The target is a DNA-binding MarR family transcriptional regulator from Bacillales.

Target sequence: MNNSFSSQNNQQLVCIREMLQILIRRFGLLQKEGAECCGLTLVQSHVLYEINRLGNPSLNDVANVLGLDKSTLSRHVQGLVEQGLIERRQSTTDRRYVELILTEQGKKYEDQISNQMITYLDEIMSHIPEEKRDQVNESINLLLKAMKNSSCC

Starting minibinder sequence: SLSPKEKAKKAIRLKFRRLRAPYMRKAFKLLRKAKKLQKQGPGKAAEAQRLFDEFNDVIVPVKALRAKMQKQLAALD

The predicted pose of the binder on its target:
């Protein structure tokens, strides 16, 4: 293998990293805006999203998905409980087991944020030629699958 | 260069994009107006929330049209 081939591979990885940084930043700004419209922090909106997606998960399940320690997540959850958006339900036989449940208002806020995100994505995708949309979906899914199978993720 | 299946999918996506378009325009107008009011402070929060509620109502037909589109796309597989 010569230096030209190695340089091309390195350049591709640098470009992919740059593209990911831009994508995460741009979508993250939209997520933050959606959360703020409901009076929530970004982390709080992520908590609502994951409770809905996972279906009444444990505190530990949500902490693991978000990459937060349990004490940090517990503080965010407490704020959402005080706002009436989440309920905690402890096991009657094991106080370490806590389910997180969206209230009716919590489901309304999560649905509102989700509607905003999907509306933005629908408009963004409209700028991609219709014949290329399957290719974009496939490429993103391949990257996500590679990340799931890697030791670093 | 598009296969017949790819051309059929393109036609379905364009059809439903056109059907969603008036709802999408209204949805973005509502979002922009609601966000502008919200930035004016808590005295406008109730009015902003009414616009977010109206936005959510406008999204109902958008979701229905998207579901119909996905059903027609799946029929081509």
């Amino acid at each position: 293998m010569n230096n030209s081939f190695s340089s091309q591979n390195n350049q591709q990885l640098v470009c992919i990293r740059e593209m990911l940084q831009i994508l995460i930043r741009r979508f993250g700004l939209l997520q933050k805006e959606g959360a703020e419209c409901c009076g929530l922090t970004l982390v709080q909106s992520h908590v609502l999203y994951e409770i809905n997606r996972l279906g009444n998960p444990s505190l530990n399940d949500v902490a693991n998905v978000l990459g937060l320690d349990k004490s940090t997540l517990s503080r965010h959850v407490q704020g959402l409980v005080e706002q009436g958006l989440i309920e905690r339900r402890q096991s009657t036989t094991d106080r370490r087991y806590v389910e997180l449940i969206l209230t009716e208002q919590g489901k309304k806020y999560e649905d509102q944020i989700s509607n905003q995100m999907i509306t933005y994505l629908d408009e963004i995708m409209s700028h991609i030629p219709e014949e290329k949309r399957d290719q974009v979906n496939e490429s993103i899914n391949l990257l996500l699958k590679a990340m799931k199978n890697s030791s670093c993720c | 260069s598009l296969s017949p299946k790819e051309k059929a999918k393109k036609a379905i996506r364009l059809k439903f994009r056109r059907l969603r378009a008036p709802y999408m325009r209204k949805a973005f107008k509502l979002l922009r107006k609601a966000k502008k009011l919200q930035k004016q402070g808590p005295g406008k929060a109730a009015e902003a929330q009414r616009l977010f509620d109206e936005f959510n109502d406008v999204i109902v037909p958008v979701k229905a049209l998207r579901a119909k589109m996905q059903k027609q796309l799946a029929a081509l597989d």

All structures and binding changes here are computed predictions, not measurements.

## Step 1: Phe52→Thr

The Phe52→Thr form is predicted to bind worse than the starting design, which remains the incumbent. On binder helix 2, Phe52 rests against target Cys37 and Gln112. Threonine reaches only Gln112, and binder Gln38 also loses its packing against Cys37. The smaller side chain seems to leave this patch underfilled.

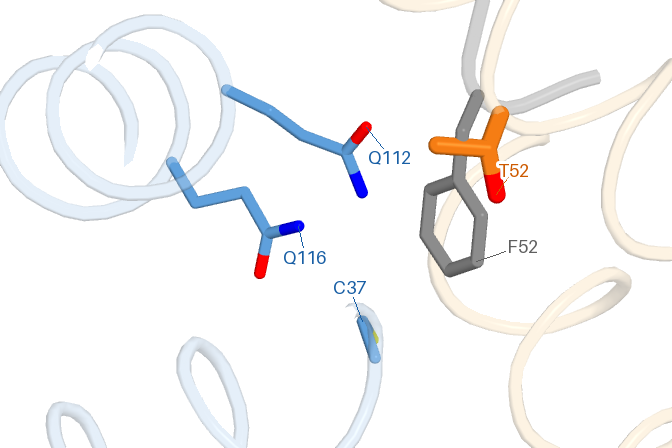
Phe52→Thr, with the old side chain in gray, the new one in orange and target Cys37, Gln112 and Gln116 in blue. Throughout, dashed lines are the polar contacts of just the one model drawn; the discussion ignores those that don't recur across predictions.

## Step 2: Lys63→Ala

The Lys63→Ala variant's affinity is expected to sink below the incumbent's. Lys63, on helix 2, forms a salt bridge with target Asp111 and a hydrogen bond with target Asn115. Alanine keeps no stable contact, and a new hydrogen bond from binder Gln38 to the target's Glu36 backbone apparently cannot compensate.

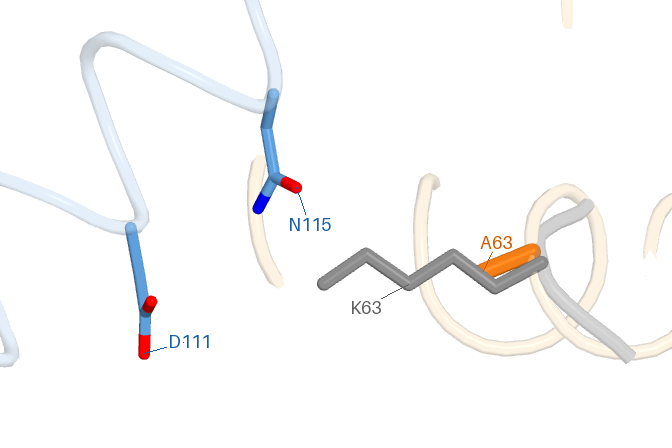
Lys63→Ala beside target Asp111 and Asn115.

## Step 3: Leu14→Met

With Leu14→Met, predicted affinity holds. At this helix 1 position, both hydrophobic side chains lie against target Glu130, so the interface changes little. The incumbent keeps leucine.

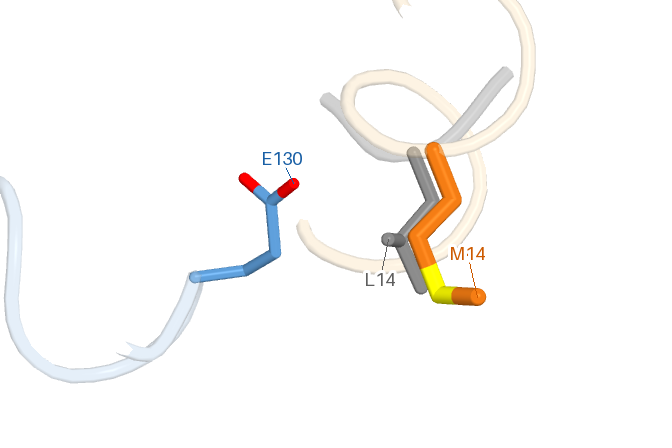
Leu14→Met next to target Glu130.

## Step 4: Leu31→His

Against the target, the modelled Leu31→His form performs worse than the incumbent. Histidine preserves this helix 1 residue's packing with target Gln116 and Tyr120 and adds a hydrogen bond to Tyr120. However, the binder shifts, gaining some contacts and losing others, including the salt bridges of its Lys10 and Arg13. A polar ring may fit less comfortably here than leucine.

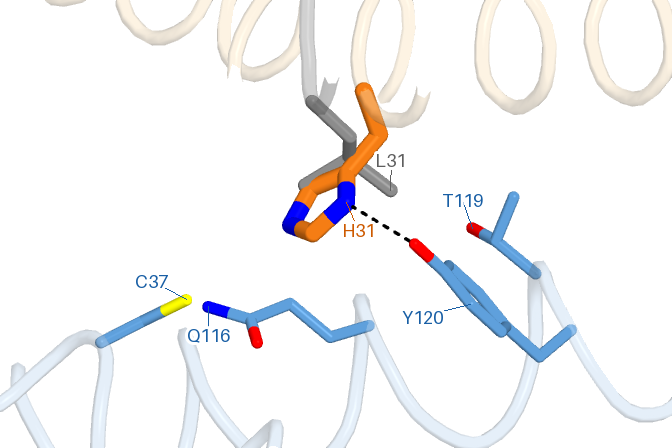
Leu31→His among target Cys37, Gln116, Thr119 and Tyr120.

## Step 5: Arg17→Ser

The Arg17→Ser variant's computed affinity falls below the incumbent's. From helix 1, Arg17 touches target Ser126, hydrogen-bonds to its backbone and pairs with target Glu130. Serine only grazes Glu130. Arginine's reach and charge appear to be worth the cost of sitting near the target's positive Arg133.

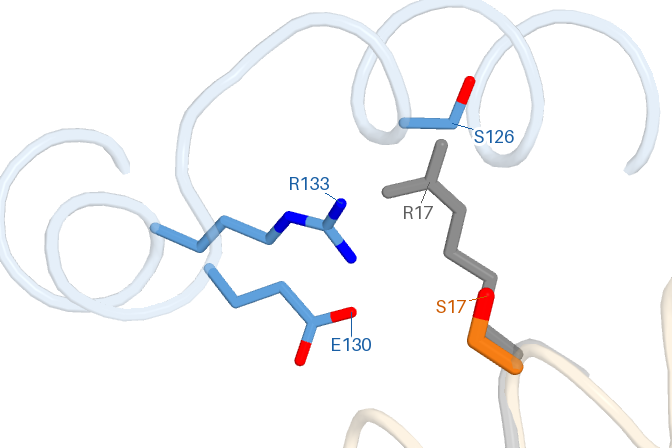
Arg17→Ser with target Ser126, Glu130 and Arg133.

## Step 6: Gln38→Asp

After Gln38→Asp, modelled affinity stays level. Aspartate still touches target Cys37 from helix 1 but loses glutamine's hydrogen bond to that residue's backbone, which suggests the bond contributes little. The mutation is not kept.

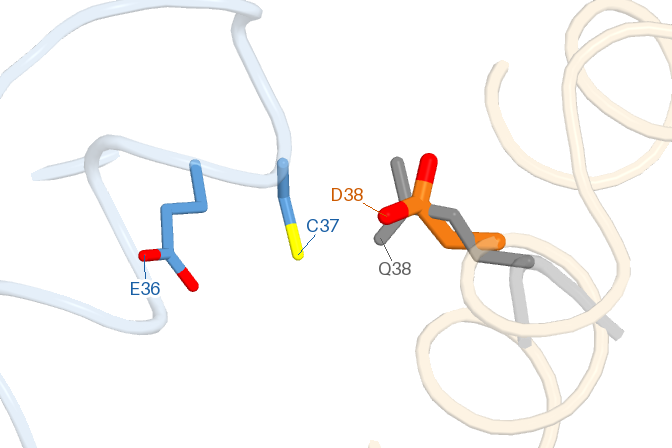
Gln38→Asp near target Glu36 and Cys37.

## Step 7: Ile59→Pro

The Ile59→Pro form is predicted to perform on a par with the incumbent. Proline maintains the helix 2 contact with target Asn115, and binder Leu31 gains one with target Thr119. Meanwhile, binder Leu2 and Lys10 lose interactions with target Glu131, and binder Arg13 loses its bridge to target Asp134. Proline usually strains a helix, and the contacts do not explain the tolerance here. Isoleucine stays.

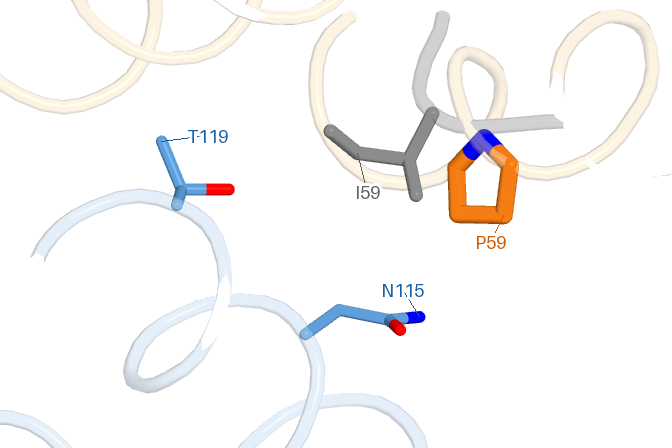
Ile59→Pro alongside target Asn115 and Thr119.

## Step 8: Leu14→Arg

The Leu14→Arg variant's affinity is expected to stay level with the incumbent's. Arginine retains the packing against target Glu130 and adds a salt bridge to it. The cost of stripping water from the charges may cancel the gain, and binder Arg17 already pairs with this glutamate. The incumbent is unchanged.

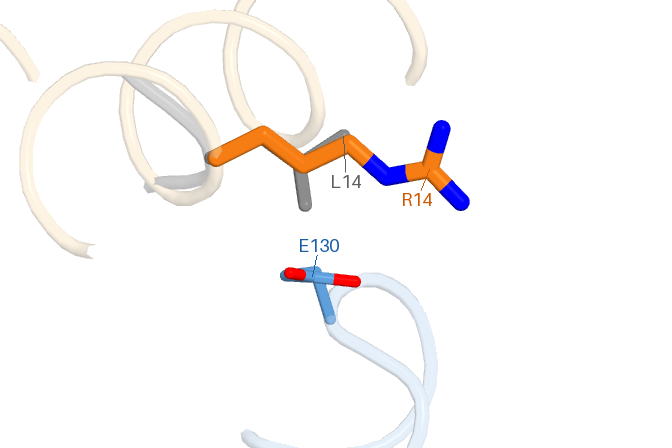
Leu14→Arg beside target Glu130.

## Step 9: Lys63→Tyr

As a result of Lys63→Tyr, predicted affinity decreases. Tyrosine still hydrogen-bonds to target Asn115 and lies against Asn115 and Ile118, but the salt bridge to target Asp111 is gone. Alanine shares that loss, so positive charge is probably what matters at this position.

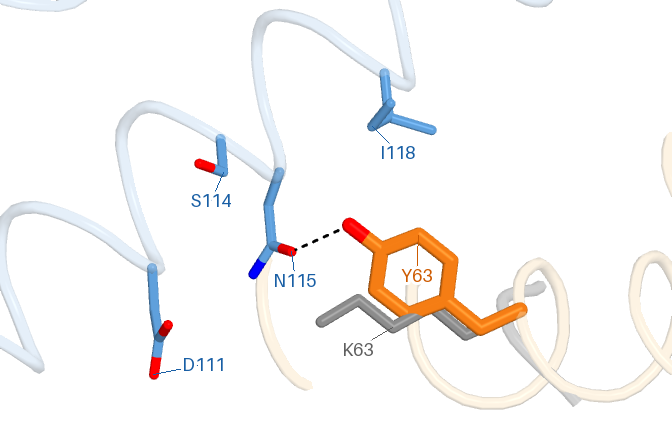
Lys63→Tyr with target Asp111, Ser114, Asn115 and Ile118.

## Step 10: Phe52→Ser

The modelled Phe52→Ser form binds less well than the incumbent. Serine exchanges the ring's packing on target Cys37 and Gln112 for a hydrogen bond to Gln112, while binder Lys35, Gln49 and Lys63 lose hydrogen bonds to the target. As with threonine, a small polar group seems a poor substitute for aromatic bulk.

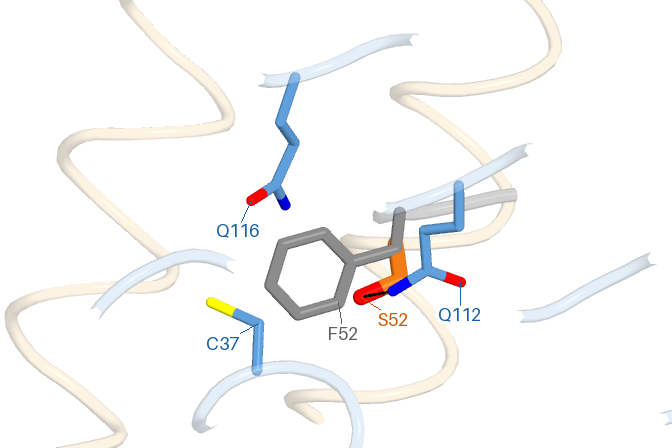
Phe52→Ser near target Cys37, Gln112 and Gln116.

## Step 11: Met24→His

The Met24→His variant's predicted affinity drops below the incumbent's. Met24, on helix 1, lies across target Thr119 and Asp122. Histidine instead bonds to the Thr119 backbone and touches target Asp122 and Glu123. A flexible, nonpolar chain may follow this surface better than a rigid, polar ring.

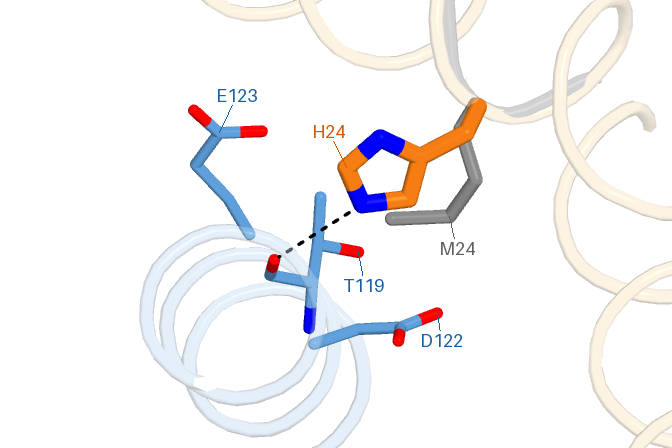
Met24→His beside target Thr119, Asp122 and Glu123.

## Step 12: Lys10→Ala

As a result of Lys10→Ala, computed affinity increases, and this variant becomes the incumbent. On helix 1, lysine touches target Glu130 and forms a salt bridge with Glu131, whereas alanine simply nestles against both. Binder Gln38 gains a bond to the target's Glu36 backbone, while binder Leu14 loosens from Glu130 and binder Lys35 loses its bond to target Tyr120. These contacts do not clearly explain the gain, though alanine's small size and preference for helices may help.

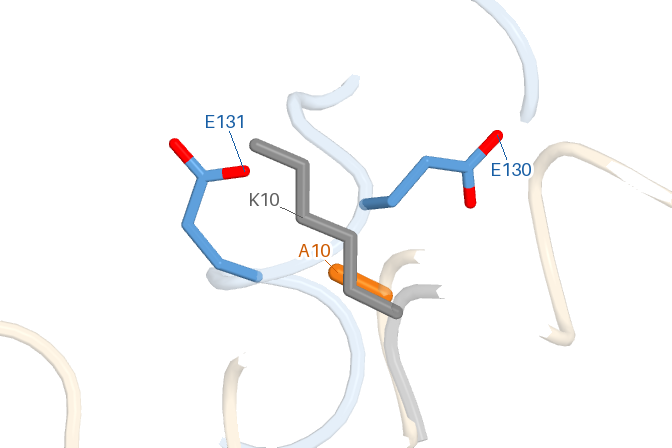
Lys10→Ala with target Glu130 and Glu131.

## Step 13: Leu14→Pro

Against the target, the Leu14→Pro form is predicted to perform worse than the new incumbent. Proline sits against target Glu130, which leucine now only brushes, but binder Leu2 loses contact with target Glu131, and binder Ala10 with both glutamates. Since methionine and arginine are tolerated here, distortion of helix 1 is a plausible cause.

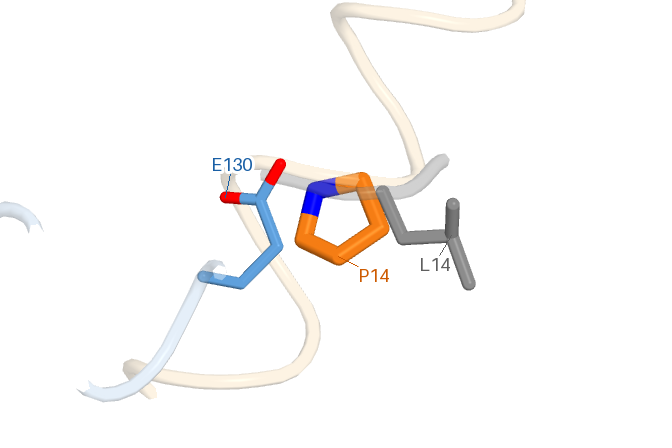
Leu14→Pro next to target Glu130.

## Step 14: Phe28→Tyr

The Phe28→Tyr variant's affinity is expected to fall below the incumbent's. This helix 1 ring keeps target Thr119 and Glu123 as neighbours but loses Tyr120. Other contacts rearrange too: binder Leu14 regains target Glu130, while binder Arg17 no longer rests on target Ser126. The added hydroxyl may be hard to accommodate on a rigid ring.

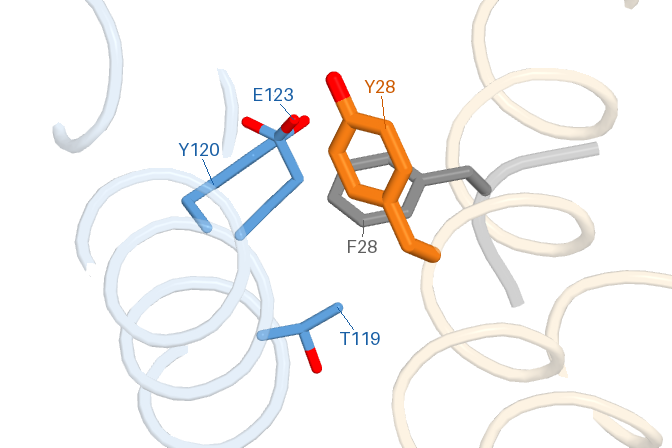
Phe28→Tyr among target Thr119, Tyr120 and Glu123.

## Step 15: Ile59→Phe

With Ile59→Phe, predicted affinity increases, and the mutation joins Lys10→Ala in the incumbent. Phenylalanine keeps the contact with target Asn115 and extends to target Ile118, which binder Met24 now also touches. Binder Arg17 and Arg18 gain salt bridges to target Asp134 and Glu130 respectively, while binder Leu2 and Ala10 lose their packing. Covering hydrophobic Ile118 probably helps, although the new bridges may contribute.

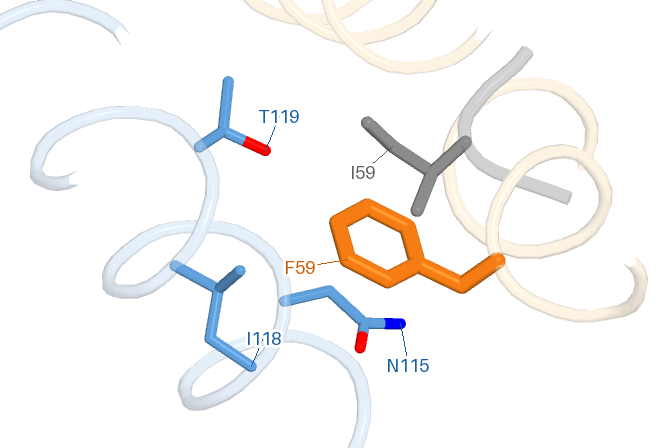
Ile59→Phe alongside target Asn115, Ile118 and Thr119.

## Step 16: Asn56→Leu

The modelled Asn56→Leu form performs worse than the incumbent. From helix 2, Asn56 hydrogen-bonds to target Gln112 and Asn115. Leucine touches target Lys108, Asp111 and Gln112, but its side chain cannot form hydrogen bonds. This polar patch appears to need a polar partner.

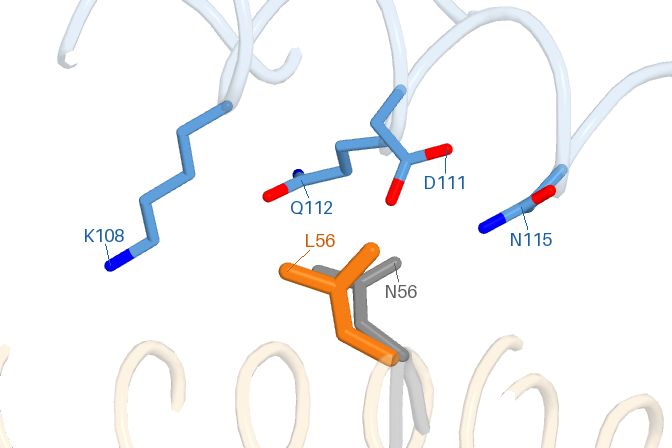
Asn56→Leu with target Lys108, Asp111, Gln112 and Asn115.

## Step 17: Phe28→Arg

The Phe28→Arg variant's predicted affinity rises above the incumbent's, and the mutation is kept. In the incumbent, Phe28 rests against only target Thr119 and Glu123. Arginine preserves both contacts and adds a salt bridge to target Asp122. Unlike tyrosine, it offers flexibility and positive charge, which likely suit this acidic stretch.

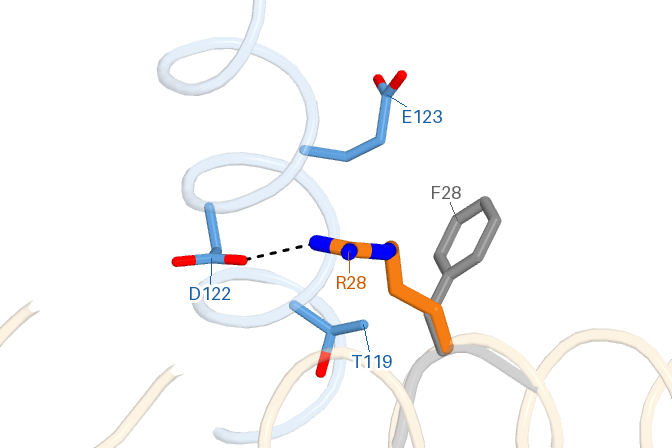
Phe28→Arg beside target Thr119, Asp122 and Glu123.

## The final design

The best design carries Lys10→Ala + Phe28→Arg + Ile59→Phe and is predicted to bind far better than the starting design.

Final sequence: SLSPKEKAKAAIRLKFRRLRAPYMRKARKLLRKAKKLQKQGPGKAAEAQRLFDEFNDVFVPVKALRAKMQKQLAALD

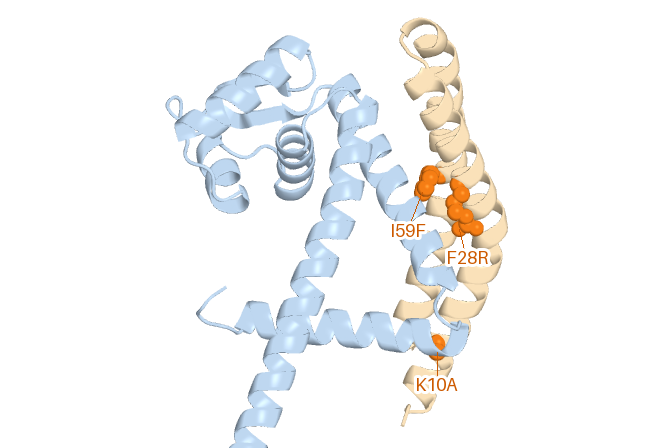
The final complex, with the target in pale blue, the binder in pale orange and the mutated side chains as orange spheres.

## What this target wants

The predictions favor a binder with substantial nonpolar side chains along its two contacting helices. Phe52 covers target Cys37 and Gln112, Phe59 and Met24 meet target Ile118, and Leu31 lies against target Gln116, Thr119 and Tyr120. Binder Phe55 and Lys35 also sit in the interface, but their importance is untested.

Around this packing, the predictions favor long, positive side chains facing acidic ones: binder Lys63 with target Asp111, binder Arg28 with target Asp122, and binder Arg17 with target Glu130 or Asp134. Binder position 56 does better with a hydrogen-bonding amide than with leucine, and position 10 with alanine than with lysine. Positions 14 and 38 tolerate some change.

The changes predicted to weaken binding, and so to avoid, are small polar residues at binder position 52, histidine at 24 or 31, tyrosine at 28, proline at 14, and loss of the charge at 17 or 63. An added hydrogen bond or salt bridge does not guarantee a predicted gain, so weigh each against the packing and charge pairing it displaces.